# Side-chain changes in a minibinder for a DivIVA domain-containing protein

Our target is a DivIVA domain-containing protein from Micromonosporaceae, or possibly one domain of it. The site spans two helices, their neighboring loops and part of a strand.

Target sequence: MRQHRIAIQMTFESNPHGTDEQFEEFLDAVQQQLDDLDREVQIAASLARRTAEFATTLEAATFEEAVNTLLVDIRTALHAAECHTGNWPQYVATDRNLQELQDV

We start from this 92-residue minibinder: SREVEELADGFLEAAKKHMSEEKYQILVEVRENPGLKEEAHEELREEILGDESLSVEEKERQLFIASWALFFFAYPENADFEEVRFFLKMVN

Backbone model:
């Protein structure tokens, strides 16, 4: 088992586009869902680009396992947030980029 | 579509395996009526988190199944089927 510092960046689309405040409120709901799962995941957003970077440190045998674990956690939080009526449009993640920040 | 129905069946199989009959039936109901998703998520979350007989791992698994299933039943057109298949393999 090794410590992995990883990030997954996702780009979100919606129709209508919505306001920056609505996207920020959506990401706050996602953060709450991650917190409810006891996940220490940091979200850094670009409101103008509608992107969010989800970063964490976690233990896994391989980088692939670490990424899959974080991806499942993010998707769980996104799905949970989308189950509730918010004052935001429906968001769909359309891109994702993986980064290994530092594991050595 | 056939793939949507197969994956929806997969979620209910996971729910039947890992959750109480009562929680399973909540998911069955939302599959038939996705407009219930918000109420169902609130109820399932409260029941799972409040159940002191469940380990942390069991609570986590049930919360994951609930969140993924409810989203899939409501928005199958927005789901990534490869991610769904990976998830269903992981929880079974």
């Amino acid at each position: 088992m090794r410590q992995h510092r990883i990030a997954i960046q996702m780009t979100f689309e919606s129709n209508p586009h919505g306001t920056d405040e609505q996207f920020e409120e959506f990401l706050d709901a996602v953060q709450q869902q991650l917190d409810d799962l006891d996940r220490e995941v940091q979200i850094a957003a670009s409101l103008a680009r509608r992107t969010a970077e989800f970063a964490t440190t976690l233990e896994a045998a391989t980088f692939e396992e670490a990424v899959n674990t974080l991806l499942v956690d993010i998707r769980t939080a996104l799905h949970a947030a989308e189950c509730h009526t918010g004052n935001w449009p429906q968001y769909v993640a359309t891109d994702r980029n993986l980064q290994e920040l530092q594991d050595v | 579509s056939r793939e949507v129905e197969e994956l929806a069946d997969g979620f209910l199989e996971a729910a039947k395996k890992h959750m109480s009959e009562e929680k399973y039936q909540i998911l069955v109901e939302v599959r038939e009526n996705p407009g219930l998703k918000e109420e169902a998520h609130e109820e399932l979350r409260e029941e799972i988190l409040g159940d002191e007989s469940l380990s942390v791992e069991e609570k986590e698994r049930q919360l994951f199944i609930a969140s993924w299933a409810l989203f899939f039943f409501a928005y199958p057109e927005n789901a990534d089927f490869e991610e769904v298949r990976f998830f269903l393999k992981m929880v079974n």

Every structure and binding outcome here is a computer prediction, not a measurement.

## E83S

Our first mutation, E83S in the binder's helix 5, is predicted to bind far worse. The glutamate forms salt bridges with target R75 and R96; with serine, the binder cannot be placed reliably. That charge pairing probably anchors it, so E83 stays.

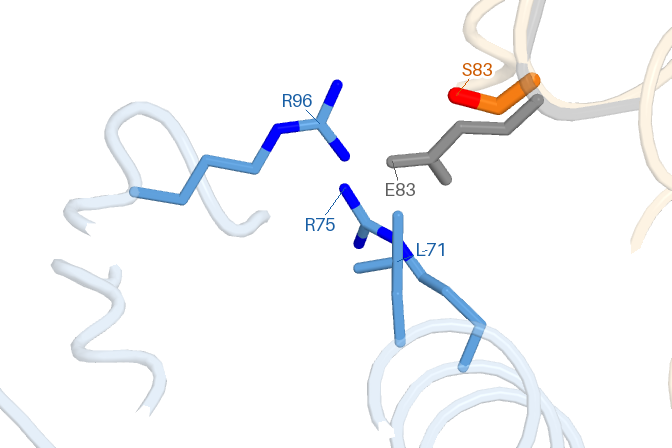
E83S laid onto the earlier pose, with the old side chain gray, the new one orange, and target L71, R75 and R96 blue. The close-ups each come from a single predicted structure, whose polar contacts are dashed; only those that persist from model to model count as bonds in the text.

## H41E

H41E, in helix 3, ranks far lower. The histidine rests against target A80, C83 and H84 and hydrogen-bonds to H84. The glutamate design has no dependable pose, perhaps because this snug spot cannot accommodate a negative charge. We keep H41.

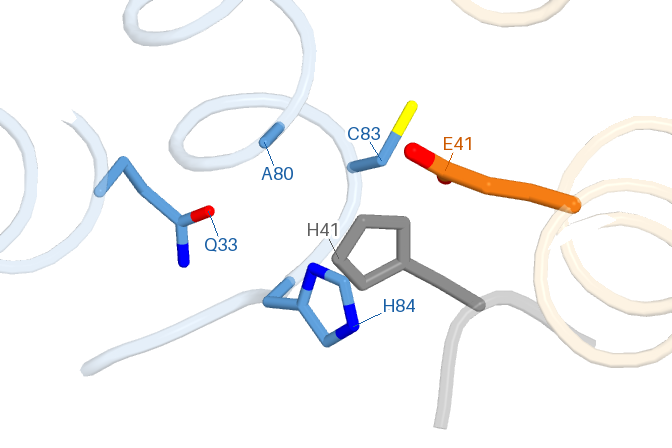
H41E with target Q33, A80, C83 and H84.

## F64Q

With F64Q, in helix 4, the modelled interaction gets stronger. Phenylalanine touches target L37, V72 and T76, while glutamine touches only V72, which binder F87 now reaches too. A polar group may suit a position near the target's charged R39 and D73. This becomes the best design so far.

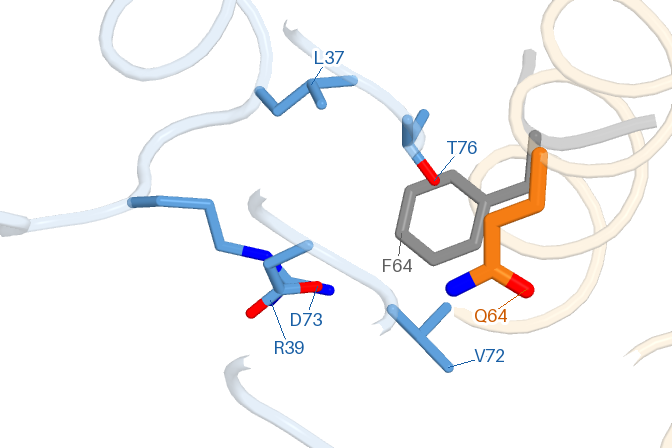
F64Q with target L37, R39, V72, D73 and T76.

## Q64I

At the same position, Q64I is computed to be unfavorable. Contact shifts from target V72 to T76, and binder H41 loses target A80. Glutamine outranks both hydrophobic residues, which suggests that polarity helps here, and it stays.

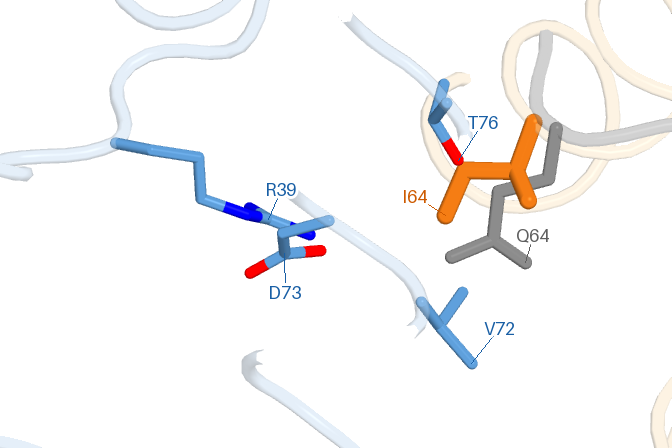
Q64I with target R39, V72, D73 and T76.

## Y75Q

The loop mutation Y75Q leaves predicted binding about the same. Packing against target Q90 gives way to a hydrogen bond with it, apparently an even trade. We continue with tyrosine.

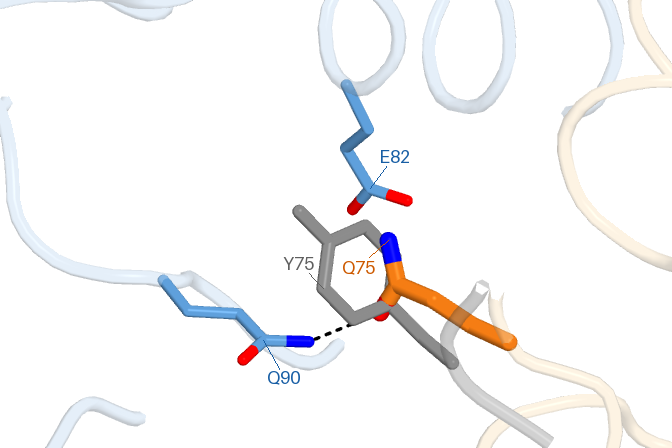
Y75Q with target E82 and Q90.

## W68E

W68E, in helix 4, is expected to reduce affinity. Tryptophan lies across target R75, T76 and H79 and hydrogen-bonds to T76. Glutamate bonds to both T76 and H79 but loses R75, while binder L70 loses target C83. The added hydrogen bonds seem not to replace a broad ring, so W68 remains.

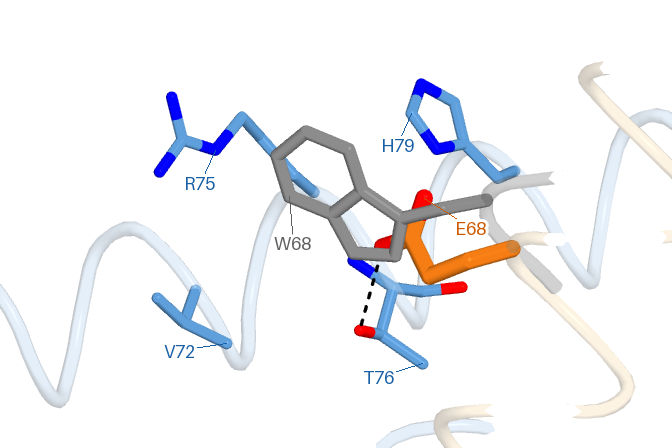
W68E with target V72, R75, T76 and H79.

## N78R

N78R, in the loop before helix 5, is predicted to bind better. Asparagine simply touches target V92, whereas arginine lies against target Q90 and forms a salt bridge with target E82. That new charge pair plausibly explains the gain. R78 joins Q64 in the best design so far.

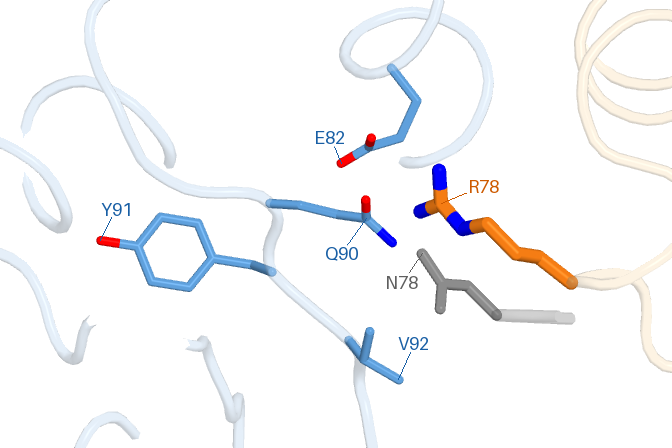
N78R with target E82, Q90, Y91 and V92.

## E38L

Back in helix 3, E38L makes the modelled interaction much weaker. Both side chains touch target H84, but only glutamate hydrogen-bonds to the backbone and side chain of target T85. Leucine has no polar group to offer, the likely reason for the drop. We retain E38.

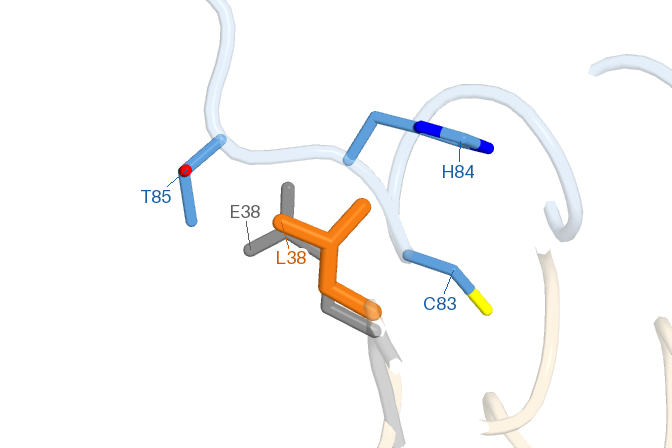
E38L with target C83, H84 and T85.

## W68Y

The W68Y design ranks lower. Tyrosine still meets target R75, T76 and H79, but the hydrogen bond to T76 disappears. Taken with the glutamate result, this suggests that the position needs broad packing and hydrogen bonding together. Tryptophan supplies both and stays.

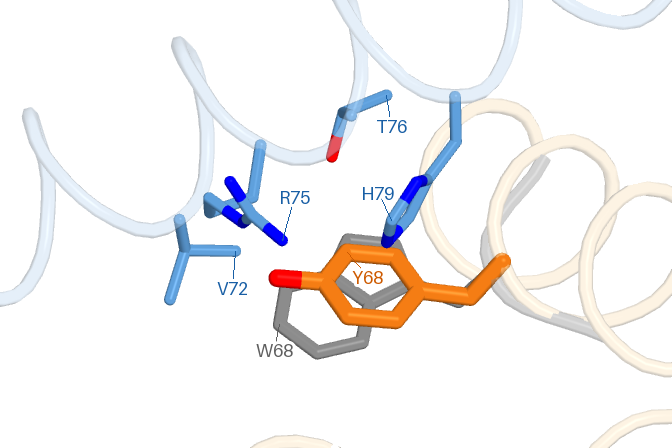
W68Y with target V72, R75, T76 and H79.

## E42I

E42I, in helix 3, is computed to be roughly neutral. Either side chain leans on target H84, so the charge seems to matter little. The mutation is not carried forward.

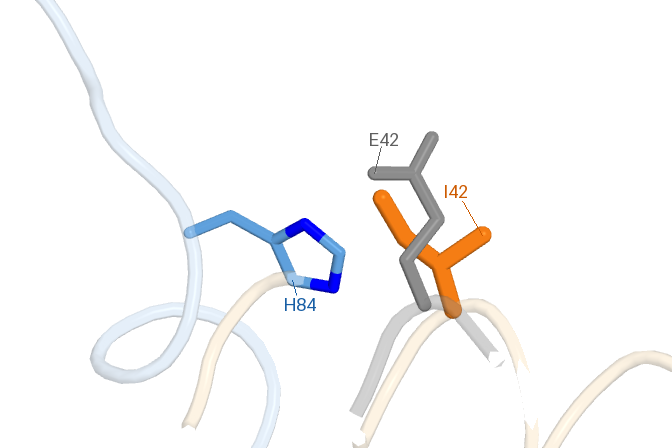
E42I with target H84.

## G35D

With G35D, also in helix 3, the ranking hardly moves. Neither glycine nor aspartate makes lasting contact with the target, which fits that indifference. Glycine stays.

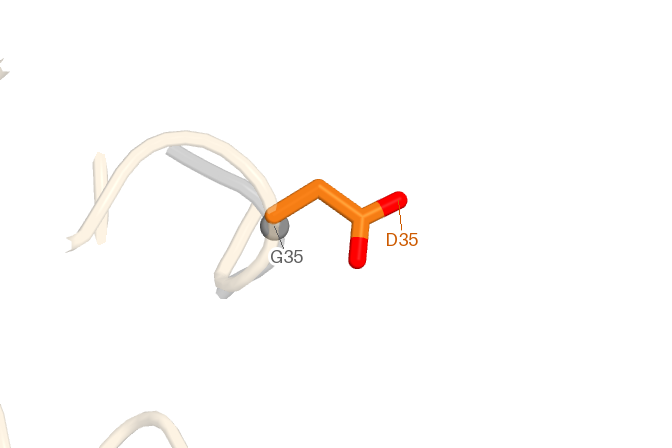
G35D, with no target residue near enough to draw.

## L63S

Predicted binding gets worse with L63S, in helix 4. Leucine sits against target D36 and L37, while serine only grazes target L37 and T76. Binder L49 also loses its contact with D36. A small polar residue probably leaves this space underfilled, and we keep leucine.

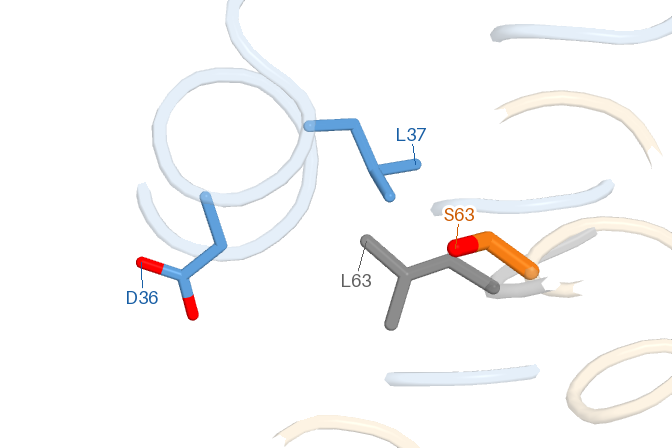
L63S with target D36 and L37.

## E38H

E38H is expected to reduce affinity. Histidine preserves the contact with target H84 but, although polar, makes none of glutamate's hydrogen bonds to target T85. Both replacements at this position thus point to those bonds as the value of E38, which remains.

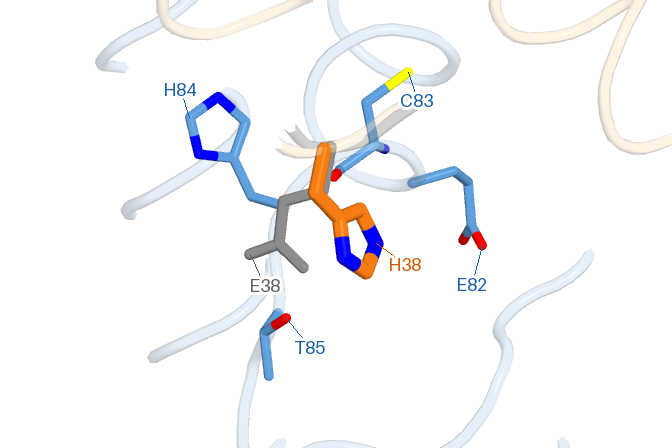
E38H with target E82, C83, H84 and T85.

## F71L

For F71L, in helix 4, the modelled interaction gets weaker. Leucine touches target H79 and E82 just as phenylalanine does, so its own contacts do not explain the result. The cost may be indirect, since binder R78 loses its salt bridge to target E82. We keep the ring.

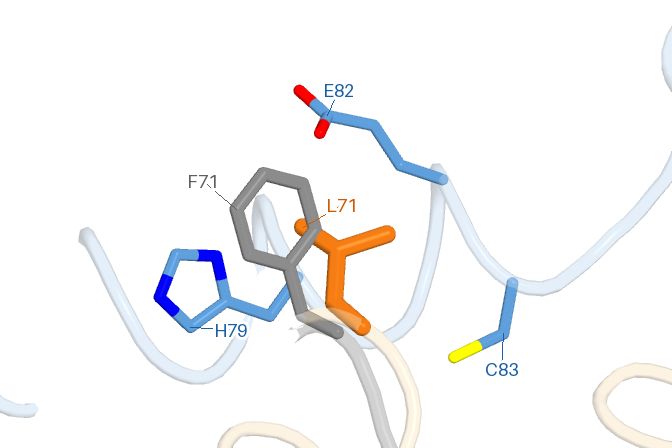
F71L with target H79, E82 and C83.

## R45A

R45A, in helix 3, ranks about level with the best design so far. Arginine forms a salt bridge with target D36, while alanine has no persistent target contact. A visible salt bridge can evidently add little, perhaps because water solvates the separate charges about as well. R45 is left in place.

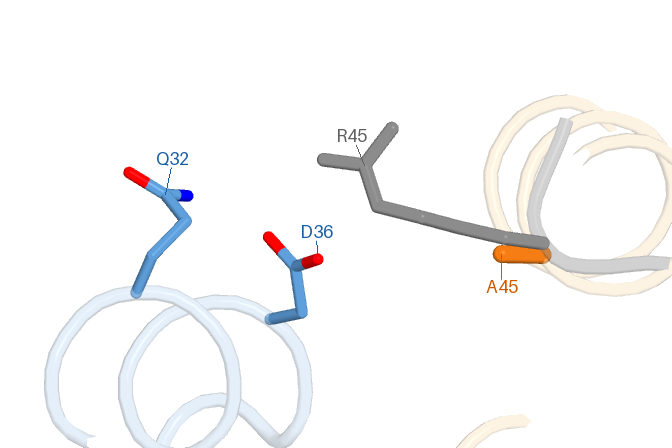
R45A with target Q32 and D36.

## E60R

The charge reversal E60R, in helix 4, is expected to enhance affinity. Glutamate pairs with target R39 but also sits near the negative target D73. Arginine instead hydrogen-bonds to the backbone of target L37 and D38, and binder Q64 gains a hydrogen bond to D73.

These bonds, along with relief of the repulsion from D73, seem to outweigh losing the salt bridge and placing a positive charge beside R39. R60 enters the best design so far.

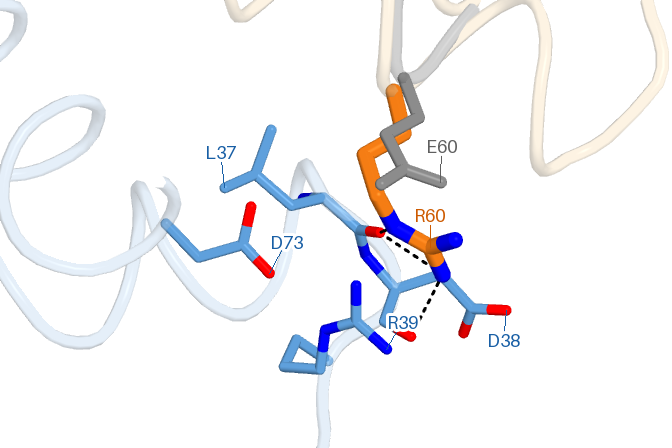
E60R with target L37, D38, R39 and D73.

## R78P

R78P is computed to be unfavorable. Proline gives up arginine's contacts with target E82 and Q90 and makes no stable ones of its own. Farther away, binder E38 loses its hydrogen bonds to target T85, suggesting that the binder shifts on the site. Arginine stays.

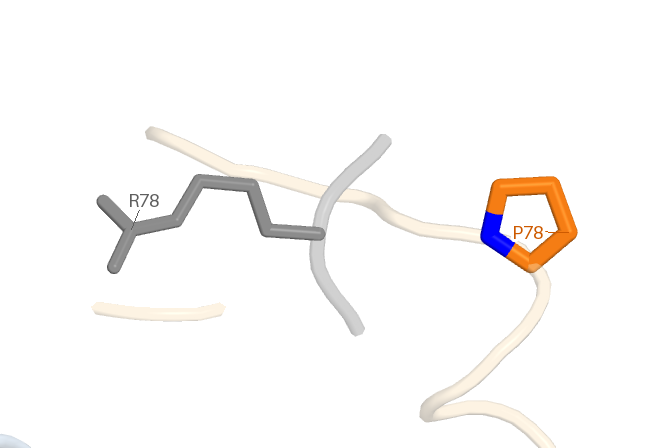
R78P, with the old binder laid onto the new pose and no target residue near enough to draw.

## R78D

The R78D design is predicted to bind worse. Aspartate holds no lasting target contact: it is short, and it shares the charge of target E82, arginine's partner. Arginine outranks asparagine, proline and aspartate, probably because it alone forms that salt bridge, and we keep it.

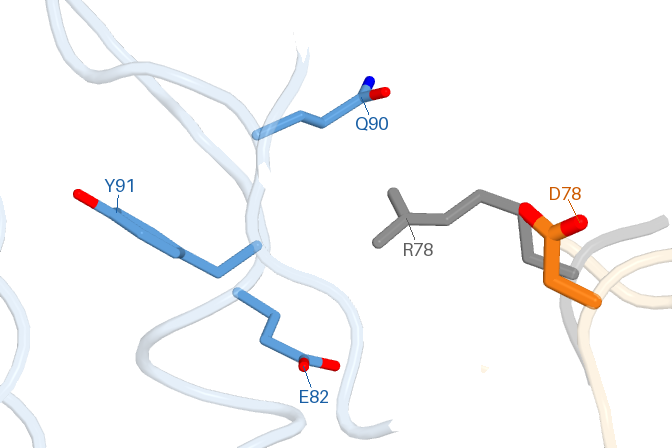
R78D with target E82, Q90 and Y91.

## F64Q, N78R and E60R together

The best design overall carries F64Q, N78R and E60R. It ranks far higher than the start, and its interface is predicted with confidence.

Its sequence is: SREVEELADGFLEAAKKHMSEEKYQILVEVRENPGLKEEAHEELREEILGDESLSVEEKRRQLQIASWALFFFAYPERADFEEVRFFLKMVN

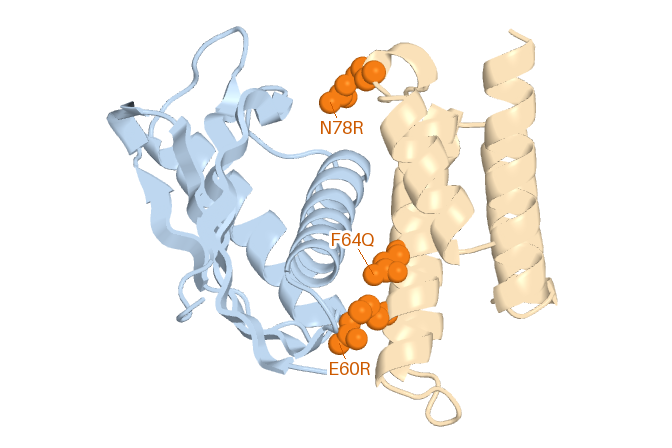
The whole final complex, with the target pale blue, the binder pale orange, and the side chains changed by E60R, F64Q and N78R as orange spheres.

So what does this target want? The predictions most strongly favor keeping three polar binder residues: E83 against target R75 and R96, H41 against target H84, and E38 bonded to target T85. Along binder helix 4, they favor bulky packing from L63, W68 and F71.

They also favor polar glutamine at binder position 64, arginine at 78 to reach target E82, and arginine at 60 to reach the backbone of target L37 and D38. Binder positions 35, 42, 45 and 75 each tolerate the one replacement tried.

The predictions argue against shrinking the packing residues, putting hydrophobic side chains at binder positions 38 or 64, placing acids at 41, 68 or 78, introducing proline at 78, or removing the acid at 83.